Interviewer: What is the target?

Designer: Rpo5, a subunit of archaeal DNA-directed RNA polymerase. Every structure and binding effect we discuss is computed, not measured.

Interviewer: The target sequence is: MAERLDPDVVLNHVLVPKHEVIDDEEEIEKILEELGVEKDDLPRIHTNDPVVVALSEKLGKRIKPGSLVKIVRDSPTAGKTVVYRVVTNPPE

The starting antibody Fv, numbered sequentially along each chain, is: VH: EVQLQQSGTVLARPGASVKMSCKASGYTFTEYFMHWVKQRPGQGLEWIGTIFPGSGFASYNQKFKGKAKLTAVTSASTAYMEVSSLTNEDSAVYYCTREDPSLEIDLAYWGQGTSVTVSS VL: DVLMTQTPLSLPVSLGDQASISCRSSQSLLSGNGDNYLEWYLQKPGQSPKLLIYKASNRYSGVPDRFSGSGSGTDFTLKISRVEAEDLGVYYCFQDLKGYTFGGGTKLEIK

Structure prediction before any mutation:
């Protein structure tokens, strides 16, 4: 008899945000144009942020300053939302 | 100073596996990506994969998935690569190489290489 | 996948000559921070590769100033202003923006 997943487990799983890294200059420029913003207008995320570190480890590559991190969230009330952050080095 | 000391020459039979080591010293082993690179005799360099020893996550060149396996033993500051189902195409010198993230260089410090010869 | 093409395959020179090696990538190596993630290595006979140039144009520590790198996007050049005997070996370009790819190598050798 196959084990069935608890609906609450499935629902909580679909709320986990998905992250993608964009490091190509041309693709970044296209995203900024579509959003109607400049890179300086976006929120930051540091290279030592736990999310950036985890993504670097999974990708086998350090995420470079100037890259974008795309965050896709599924919300039961708001639907799918997309936010972008610019990777920066931490201040000294 | 960063040093990477690799294990010695291996003579192997087709179909066997070889596990080679890269012992690191002079830095905090768990904090830096360690890469592996293959060089067949008289030929160029080929990236195999990388491991982050602090987490044990490894990423591979698609060509080497299922062929190479990267591991690390943090208590020994040693990275390992196992190459399985050996054929003549696996005869090569294999290098471990560590990143320098301060300059954004992925292949900055190199071991001396491990020579593997697969004889029919 | 990014393909890296080096020319020439072999470059015979006399000592004191200028040498020029080309590397072309199938995709742009220009990152969102304005740097080109292109490196040059020299492998002398019987040795591990050694880094010469990083981010297309920066000399690594201890590298003589007769080595210079240039280029952007998809076309890159390594120049040696006056070749010395210690410069002989195989030169590789390497990209580390989109995965990790070496060029095929250029052997610098005496005529």
């Amino acid at each position: 008899m196959a084990e069935r997943l608890d609906p609450d487990v499935v629902l909580n799983h679909v709320l986990v945000p998905k992250h993608e890294v964009i490091d190509d200059e041309e693709e970044i420029e296209k995203i900024l144009e579509e959003l109607g913003v400049e890179k300086d207008d976006l929120p930051r995320i540091h290279t030592n942020d736990p999310v950036v570190v985890a993504l670097s480890e999974k990708l086998g590559k350090r995420i470079k300053p100037g890259s974008l991190v795309k965050i896709v969230r599924d919300s039961p009330t708001a639907g799918k939302t997309v936010v972008y952050r610019v990777v920066t080095n931490p201040p000294e | 100073e960063v040093q990477l000391q690799q294990s010695g020459t291996v003579l192997a039979r087709p179909g066997a596996s070889v596990k080679m080591s890269c012992k690191a010293s002079g830095y905090t082993f768990t904090e830096y990506f360690m890469h592996w690179v293959k060089q067949r005799p008289g030929q160029g360099l080929e990236w195999i994969g990388t491991i982050f020893p602090g987490s044990g996550f490894a990423s591979y060149n698609q060509k080497f998935k299922g062929k190479a396996k990267l591991t690390a033993v943090t208590s020994a500051s040693t990275a390992y690569m196992e190459v399985s189902s050996l054929t003549n195409e696996d005869s090569a010198v294999y290098y471990c190489t560590r990143e320098d993230p301060s300059l954004e260089i992925d292949l900055a410090y190199w071991g001396q290489g491990t020579s593997v010869t697969v004889s029919s | 996948d990014v393909l890296m093409t080096q020319t020439p395959l072999s470059l015979p020179v006399s000592l004191g000559d200028q040498a020029s090696i080309s590397c072309r990538s199938s995709q742009s190596l220009l990152s969102g921070n304005g740097d080109n993630y292109l490196e040059w290595y020299l492998q002398k006979p019987g040795q591990s590769p050694k880094l010469l140039i990083y981010k297309a144009s920066n000399r690594y520590s201890g590298v003589p100033d007769r080595f210079s790198g240039s280029g952007s996007g998809t076309d890159f050049t390594l120049k040696i202003s006056r070749v010395e005997a210690e410069d002989l070996g195989v030169y590789y370009c390497f990209q580390d923006l989109k995965g990790y790819t070496f060029g095929g190598g250029t052997k610098l050798e005496i005529k």

Where is the site?

Designer: The heavy chain meets the target's helix end around E57 and the loop after it, including G60, K61 and R62. The light chain reaches that loop too, and an acidic patch from D23 to E25. Each step is compared with the incumbent, the best design so far.

Interviewer: How does heavy-chain F57V with light-chain L30F look for binding?

Designer: Poor; predicted binding deteriorates. In CDR-H2, valine gives up the ring's contact with target E57 and meets target P7 instead. In CDR-L1, leucine lies against target E25 with a backbone hydrogen bond, whereas phenylalanine finds no steady partner. Either loss could be responsible.

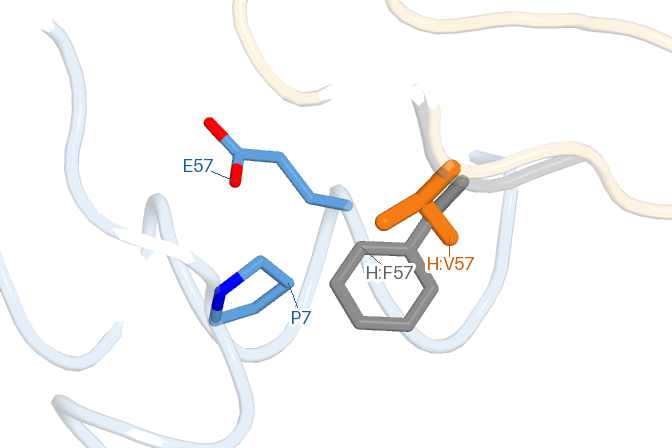
Heavy-chain F57V near target P7 and E57, old binder overlaid on the new pose, with the old side chain gray, the new orange and target residues blue. Each close-up shows one of several predicted models, with close polar atoms joined by dashes; the text goes by what most predictions agree on, which may be fewer bonds.

Interviewer: Is heavy-chain F52N harmful or helpful to the complex?

Designer: Helpful, by prediction. Phenylalanine only rests against target E57; asparagine keeps that contact and adds a hydrogen bond. An amide probably suits a carboxylate better than a nonpolar ring does. Nearby, heavy-chain T50 gains a hydrogen bond to the target's G60 backbone. This becomes the incumbent.

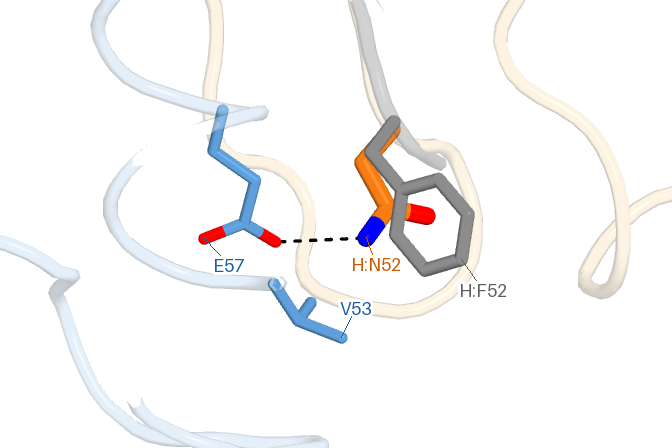
Heavy-chain F52N near target V53 and E57, old binder overlaid on the new pose.

Interviewer: Summarise the binding consequence of heavy-chain S59K.

Designer: Unaltered binding is predicted. This CDR-H2 serine hydrogen-bonds to the backbone of target E57 and G60. Lysine drops those bonds but lies along target K58, L59 and G60, which may compensate. The incumbent stays.

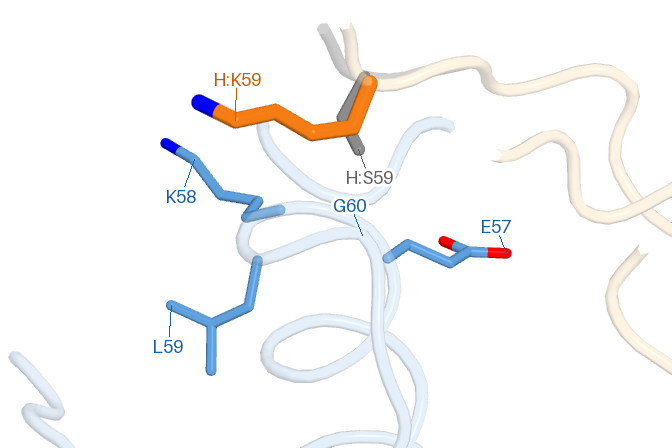
Heavy-chain S59K with target E57, K58, L59 and G60.

Interviewer: Good or bad for binding: light-chain N33M?

Designer: Neither, in the model. The CDR-L1 asparagine touches target P65, and methionine extends the contact to G66. The extra nonpolar surface apparently earns little, and asparagine remains.

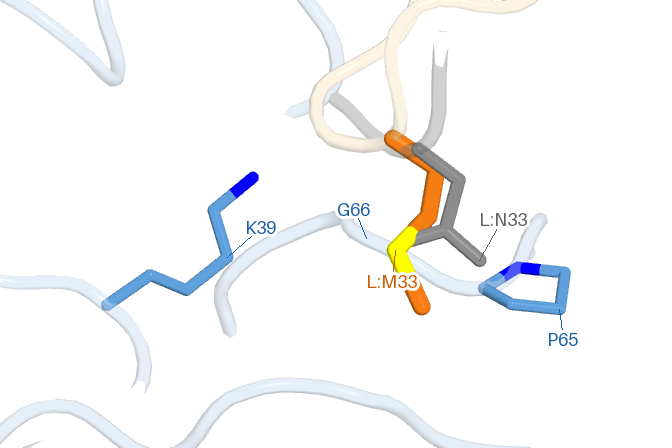
Light-chain N33M with target K39, P65 and G66.

Interviewer: Judge heavy-chain F33P with light-chain Y100S: does binding drop?

Designer: Yes, predicted binding drops sharply, and no reliable complex emerges. In the incumbent, the CDR-H1 phenylalanine spans target S56, E57 and R62, while the CDR-L3 tyrosine lies against target K61 and hydrogen-bonds to the G60 backbone. Both replacements are much smaller, and proline also constrains the backbone, but their effects cannot be separated.

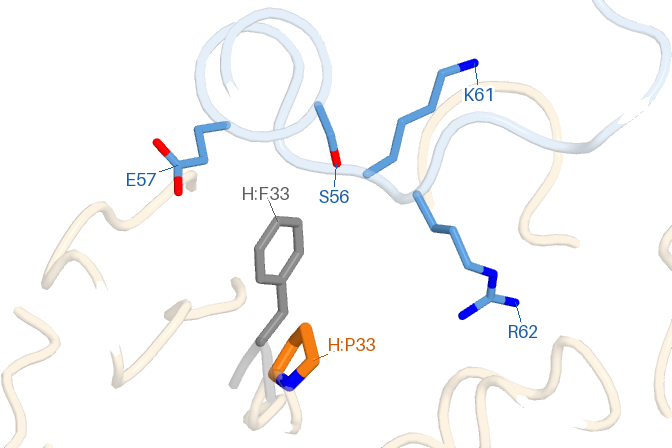
Heavy-chain F33P with target S56, E57, K61 and R62.

Interviewer: How does heavy-chain F33V with heavy-chain S55G look?

Designer: Very poor; modelled binding deteriorates greatly, with no trustworthy pose. Valine lacks the ring's reach, and glycine removes the CDR-H2 hydroxyl that hydrogen-bonds to target E57. Both plausibly weaken the hold on the same helix end.

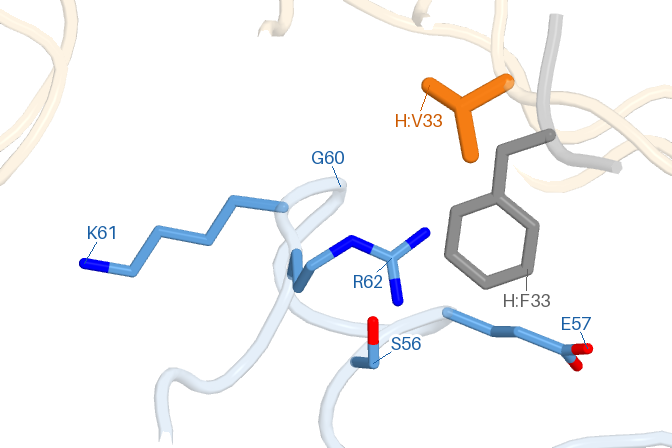
Heavy-chain F33V with target S56, E57, G60, K61 and R62.

Interviewer: Is heavy-chain F57Y harmful or helpful?

Designer: Neither; the prediction is roughly neutral. Both rings touch target D6, P7, E57 and K58, and the added hydroxyl finds no hydrogen-bond partner. Either aromatic seems to serve, and phenylalanine stays.

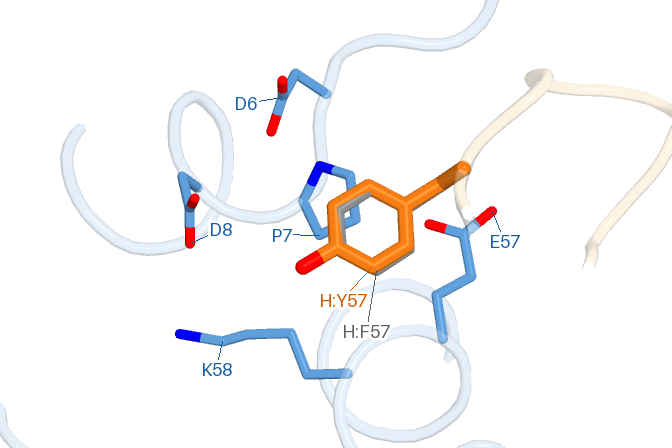
Heavy-chain F57Y with target D6, P7, D8, E57 and K58.

Interviewer: Summarise the consequence of heavy-chain S59Q with light-chain L30Y.

Designer: Reduced binding is expected. Glutamine trades serine's hydrogen bonds to the target's E57 and G60 backbone for one to the K58 backbone. Tyrosine touches target E25, as leucine does. Since lysine is tolerated at heavy-chain 59, the bulky light-chain ring is a suspect, though the contacts don't settle it.

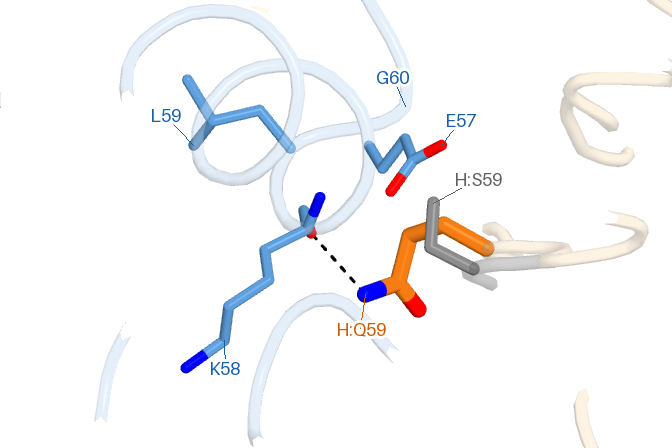
Heavy-chain S59Q with target E57, K58, L59 and G60.

Interviewer: Good or bad for binding: heavy-chain N52H?

Designer: Bad, by prediction. Histidine still touches target E57 but no longer hydrogen-bonds to it. Heavy-chain S55 loses its bond to E57 too, and heavy-chain T50 its bond to the target's G60 backbone. Polarity alone seems insufficient; asparagine's compact shape probably lets its neighbours settle into place.

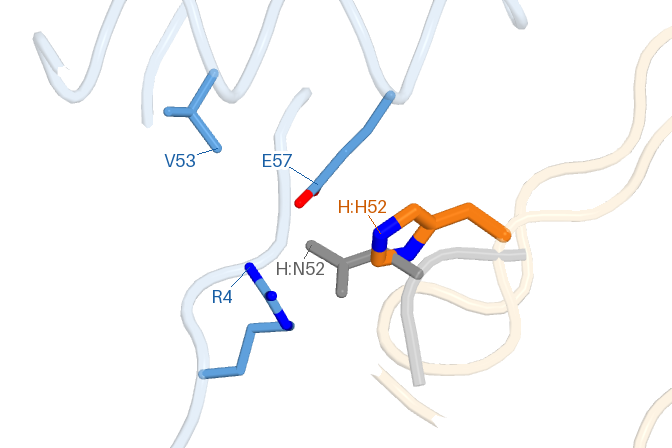
Heavy-chain N52H with target R4, V53 and E57.

Interviewer: Judge light-chain D96R: does binding drop?

Designer: Yes, it drops steeply in the model. This CDR-L3 aspartate forms a salt bridge with target K64. Arginine offers only a backbone hydrogen bond to target K61, and heavy-chain D106 loses its own bridge to K64. A positive charge facing this lysine-rich loop likely unsettles the surrounding network.

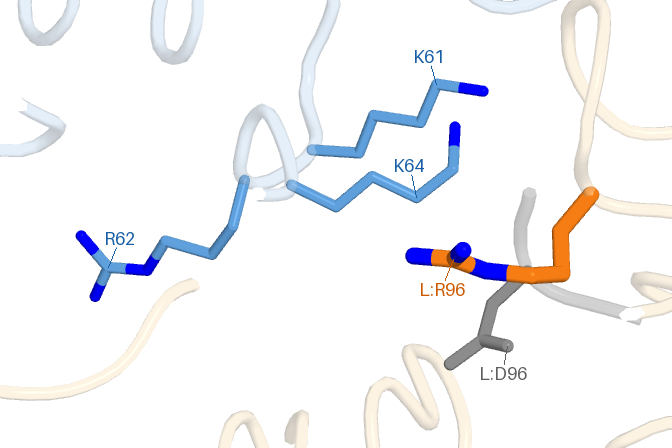
Light-chain D96R with target K61, R62 and K64.

Interviewer: How does heavy-chain N52F with heavy-chain S55G look?

Designer: Very poor; predicted binding falls a long way. Neither position now hydrogen-bonds to target E57: phenylalanine merely leans on it, and glycine only grazes it and target R4. Light-chain D96 also loses its bridge to target K64. Phenylalanine's return undoes the earlier gain, and the size of the fall suggests the serine matters too.

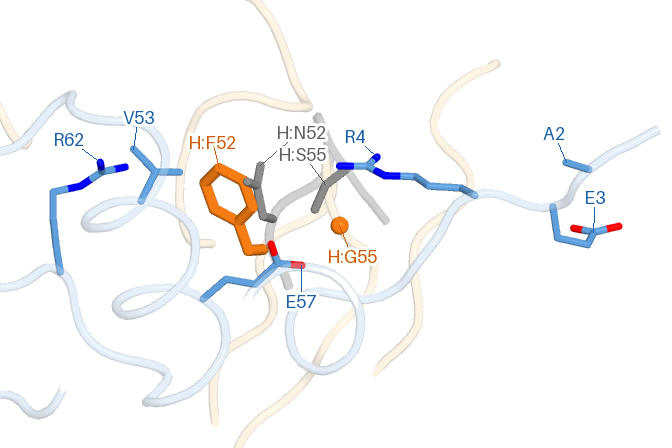
Heavy-chain N52F and S55G with target A2, E3, R4, V53, E57 and R62.

Interviewer: Is heavy-chain N52Y with light-chain Y100R harmful or helpful?

Designer: Very harmful, the prediction says. Tyrosine touches target R4 and E57 without asparagine's hydrogen bond. Arginine keeps the bond to the target's G60 backbone but brings positive charge close to target K61. The lost bond and the repulsion could both contribute.

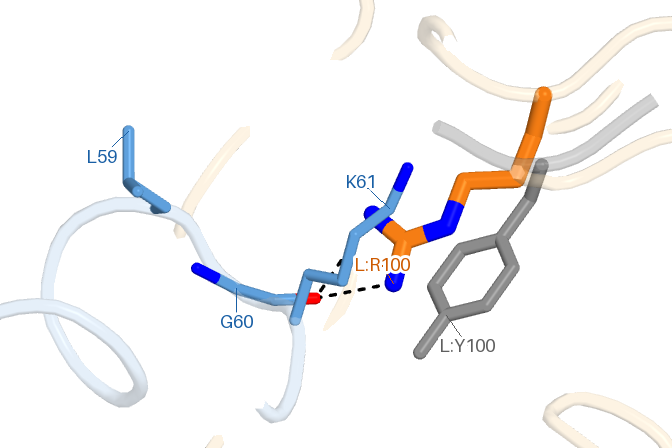
Light-chain Y100R with target L59, G60 and K61.

Interviewer: Summarise the consequence of heavy-chain F33E with light-chain L30W.

Designer: Greatly reduced binding is predicted, and the complex cannot be placed with confidence. Glutamate replaces the ring beside target E57 with a like charge, while tryptophan adds bulk where leucine meets target E25. Every replacement of heavy-chain F33 so far leaves the pose uncertain, though always alongside another mutation.

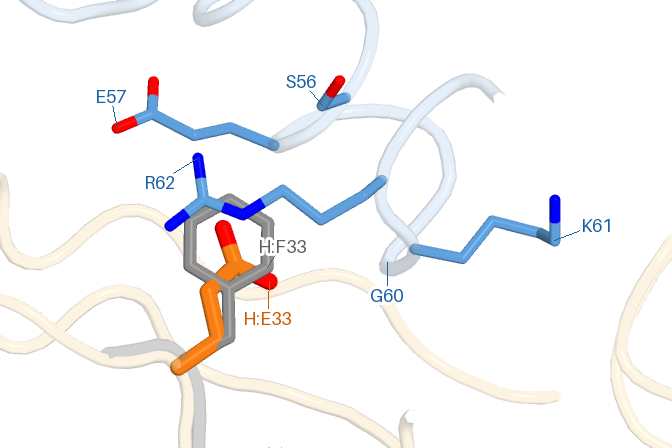
Heavy-chain F33E, overlaid on the earlier design's pose, with target S56, E57, G60, K61 and R62.

Interviewer: Good or bad for binding: heavy-chain E99Q with heavy-chain E104W?

Designer: Bad, as modelled. Both sit in CDR-H3. Glutamine gives up the salt bridge with target R62 and hardly reaches it. Tryptophan spreads over target T47, R62, K64 and P65, but loses glutamate's hydrogen bonds to target N89 and, through the backbone, K64. Broader contact apparently cannot replace those polar interactions.

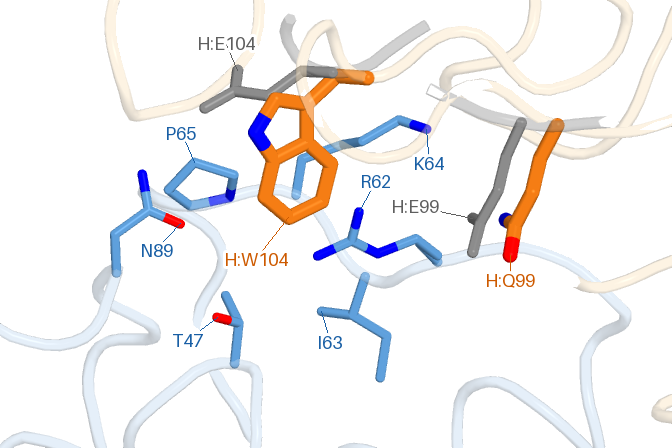
Heavy-chain E104W and E99Q with target T47, R62, I63, K64, P65 and N89.

Interviewer: Judge light-chain L30V with light-chain Y100Q: does binding drop?

Designer: No, predicted binding climbs. Valine still touches target E25, and glutamine preserves both the hydrogen bond to the target's G60 backbone and the contact with K61. These unchanged contacts don't explain the gain, and neither mutation can take sole credit, but light-chain 100 evidently needs no ring. Both enter the incumbent.

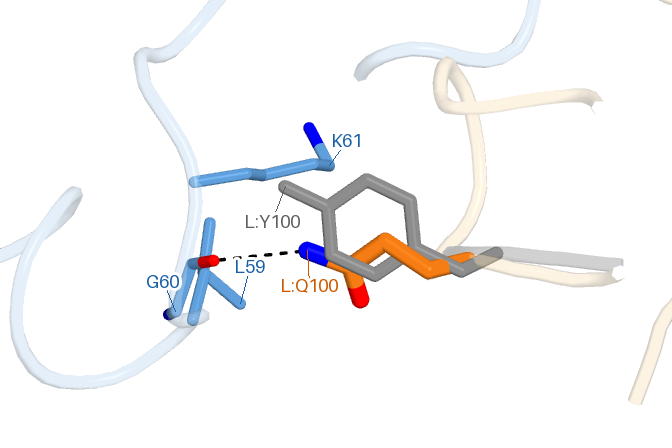
Light-chain Y100Q with target L59, G60 and K61.

Interviewer: How does heavy-chain S59N with light-chain G32D look?

Designer: Very poor; expected binding deteriorates sharply. Asparagine shifts the hydrogen bonding from the target's E57 and G60 backbone to K58. In CDR-L1, aspartate replaces glycine's backbone hydrogen bond to target K39 with a salt bridge, but also presses against target E25 and I28. Light-chain V30 and K98 lose contact with the acidic patch, so crowding or repulsion may outweigh the new bridge.

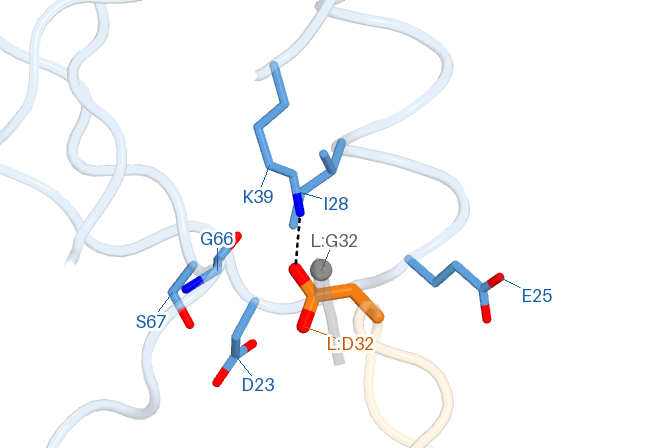
Light-chain G32D with target D23, E25, I28, K39, G66 and S67.

Interviewer: Is heavy-chain A58T with light-chain S31G harmful or helpful?

Designer: Helpful, according to the model. Threonine just brushes target E57, where alanine has no steady contact. Glycine skims target D23 and E25, where serine skims E25 and P65. Elsewhere, heavy-chain E104 gains a backbone hydrogen bond to target K64, heavy-chain D106 meets target K61, and other backbone bonds shift or vanish. The benefit may be indirect, through how the loops sit. Both mutations carry forward.

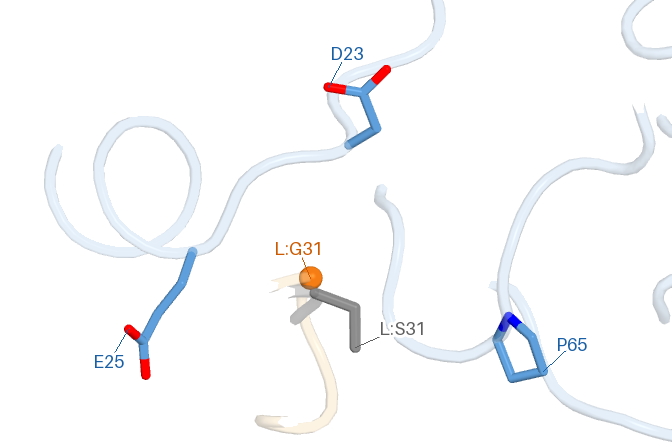
Light-chain S31G with target D23, E25 and P65.

Interviewer: Summarise the consequence of heavy-chain E31V with light-chain G31D.

Designer: Strongly reduced binding is predicted. In CDR-H1, valine keeps the backbone hydrogen bond to target R62 but removes a negative charge near it. The light-chain aspartate makes only faint contacts, yet sits near target D23 and E25, and light-chain D96 loses its backbone bonds to target K61 and K64. Repulsion is plausible, though either mutation may contribute. The incumbent stands.

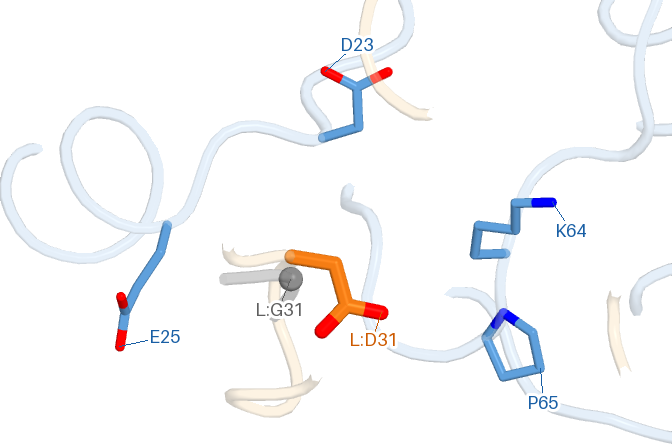
Light-chain G31D with target D23, E25, K64 and P65.

Interviewer: Which design comes out best overall?

Designer: The one carrying heavy-chain F52N and A58T with light-chain L30V, S31G and Y100Q. It is predicted to bind far better than the start, with a confidently modelled interface. Its sequence is: VH: EVQLQQSGTVLARPGASVKMSCKASGYTFTEYFMHWVKQRPGQGLEWIGTINPGSGFTSYNQKFKGKAKLTAVTSASTAYMEVSSLTNEDSAVYYCTREDPSLEIDLAYWGQGTSVTVSS VL: DVLMTQTPLSLPVSLGDQASISCRSSQSLVGGNGDNYLEWYLQKPGQSPKLLIYKASNRYSGVPDRFSGSGSGTDFTLKISRVEAEDLGVYYCFQDLKGQTFGGGTKLEIK

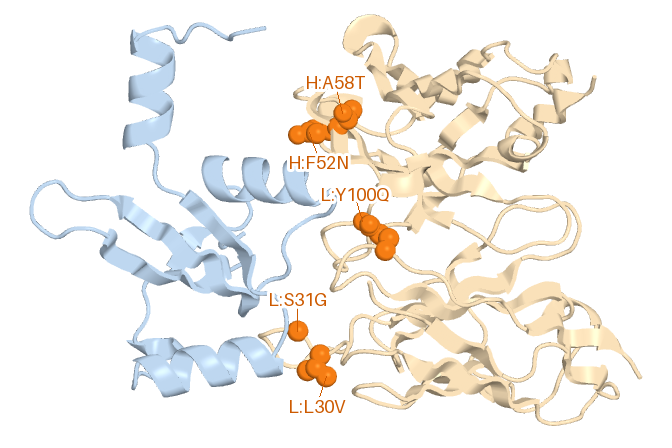
The whole final complex, target pale blue and binder pale orange, with side chains that differ from the start as orange spheres.

Interviewer: What does this target want from a binder?

Designer: Around target E57, the predictions favor small hydrogen-bond donors, heavy-chain N52 and S55, flanked by aromatic rings at heavy-chain 33 and 57. Rings at heavy-chain 52 fare worse than asparagine.

Facing the target's basic loop, they favor acids: heavy-chain E99 for R62, and heavy-chain D106 and light-chain D96 for K64. Heavy-chain T50 and an uncharged donor at light-chain 100 hold the target's G60 backbone. Arginine at light-chain 96 or 100 is best avoided.

At the acidic patch, they favor light-chain K98 for target D24 and a compact CDR-L1, with valine at 30 and glycines at 31 and 32. Aromatics at light-chain 30 and aspartates at 31 or 32 appear only in designs with weaker predicted binding, although always with a second mutation, so that warning is less certain than those for heavy-chain 52 and light-chain 96.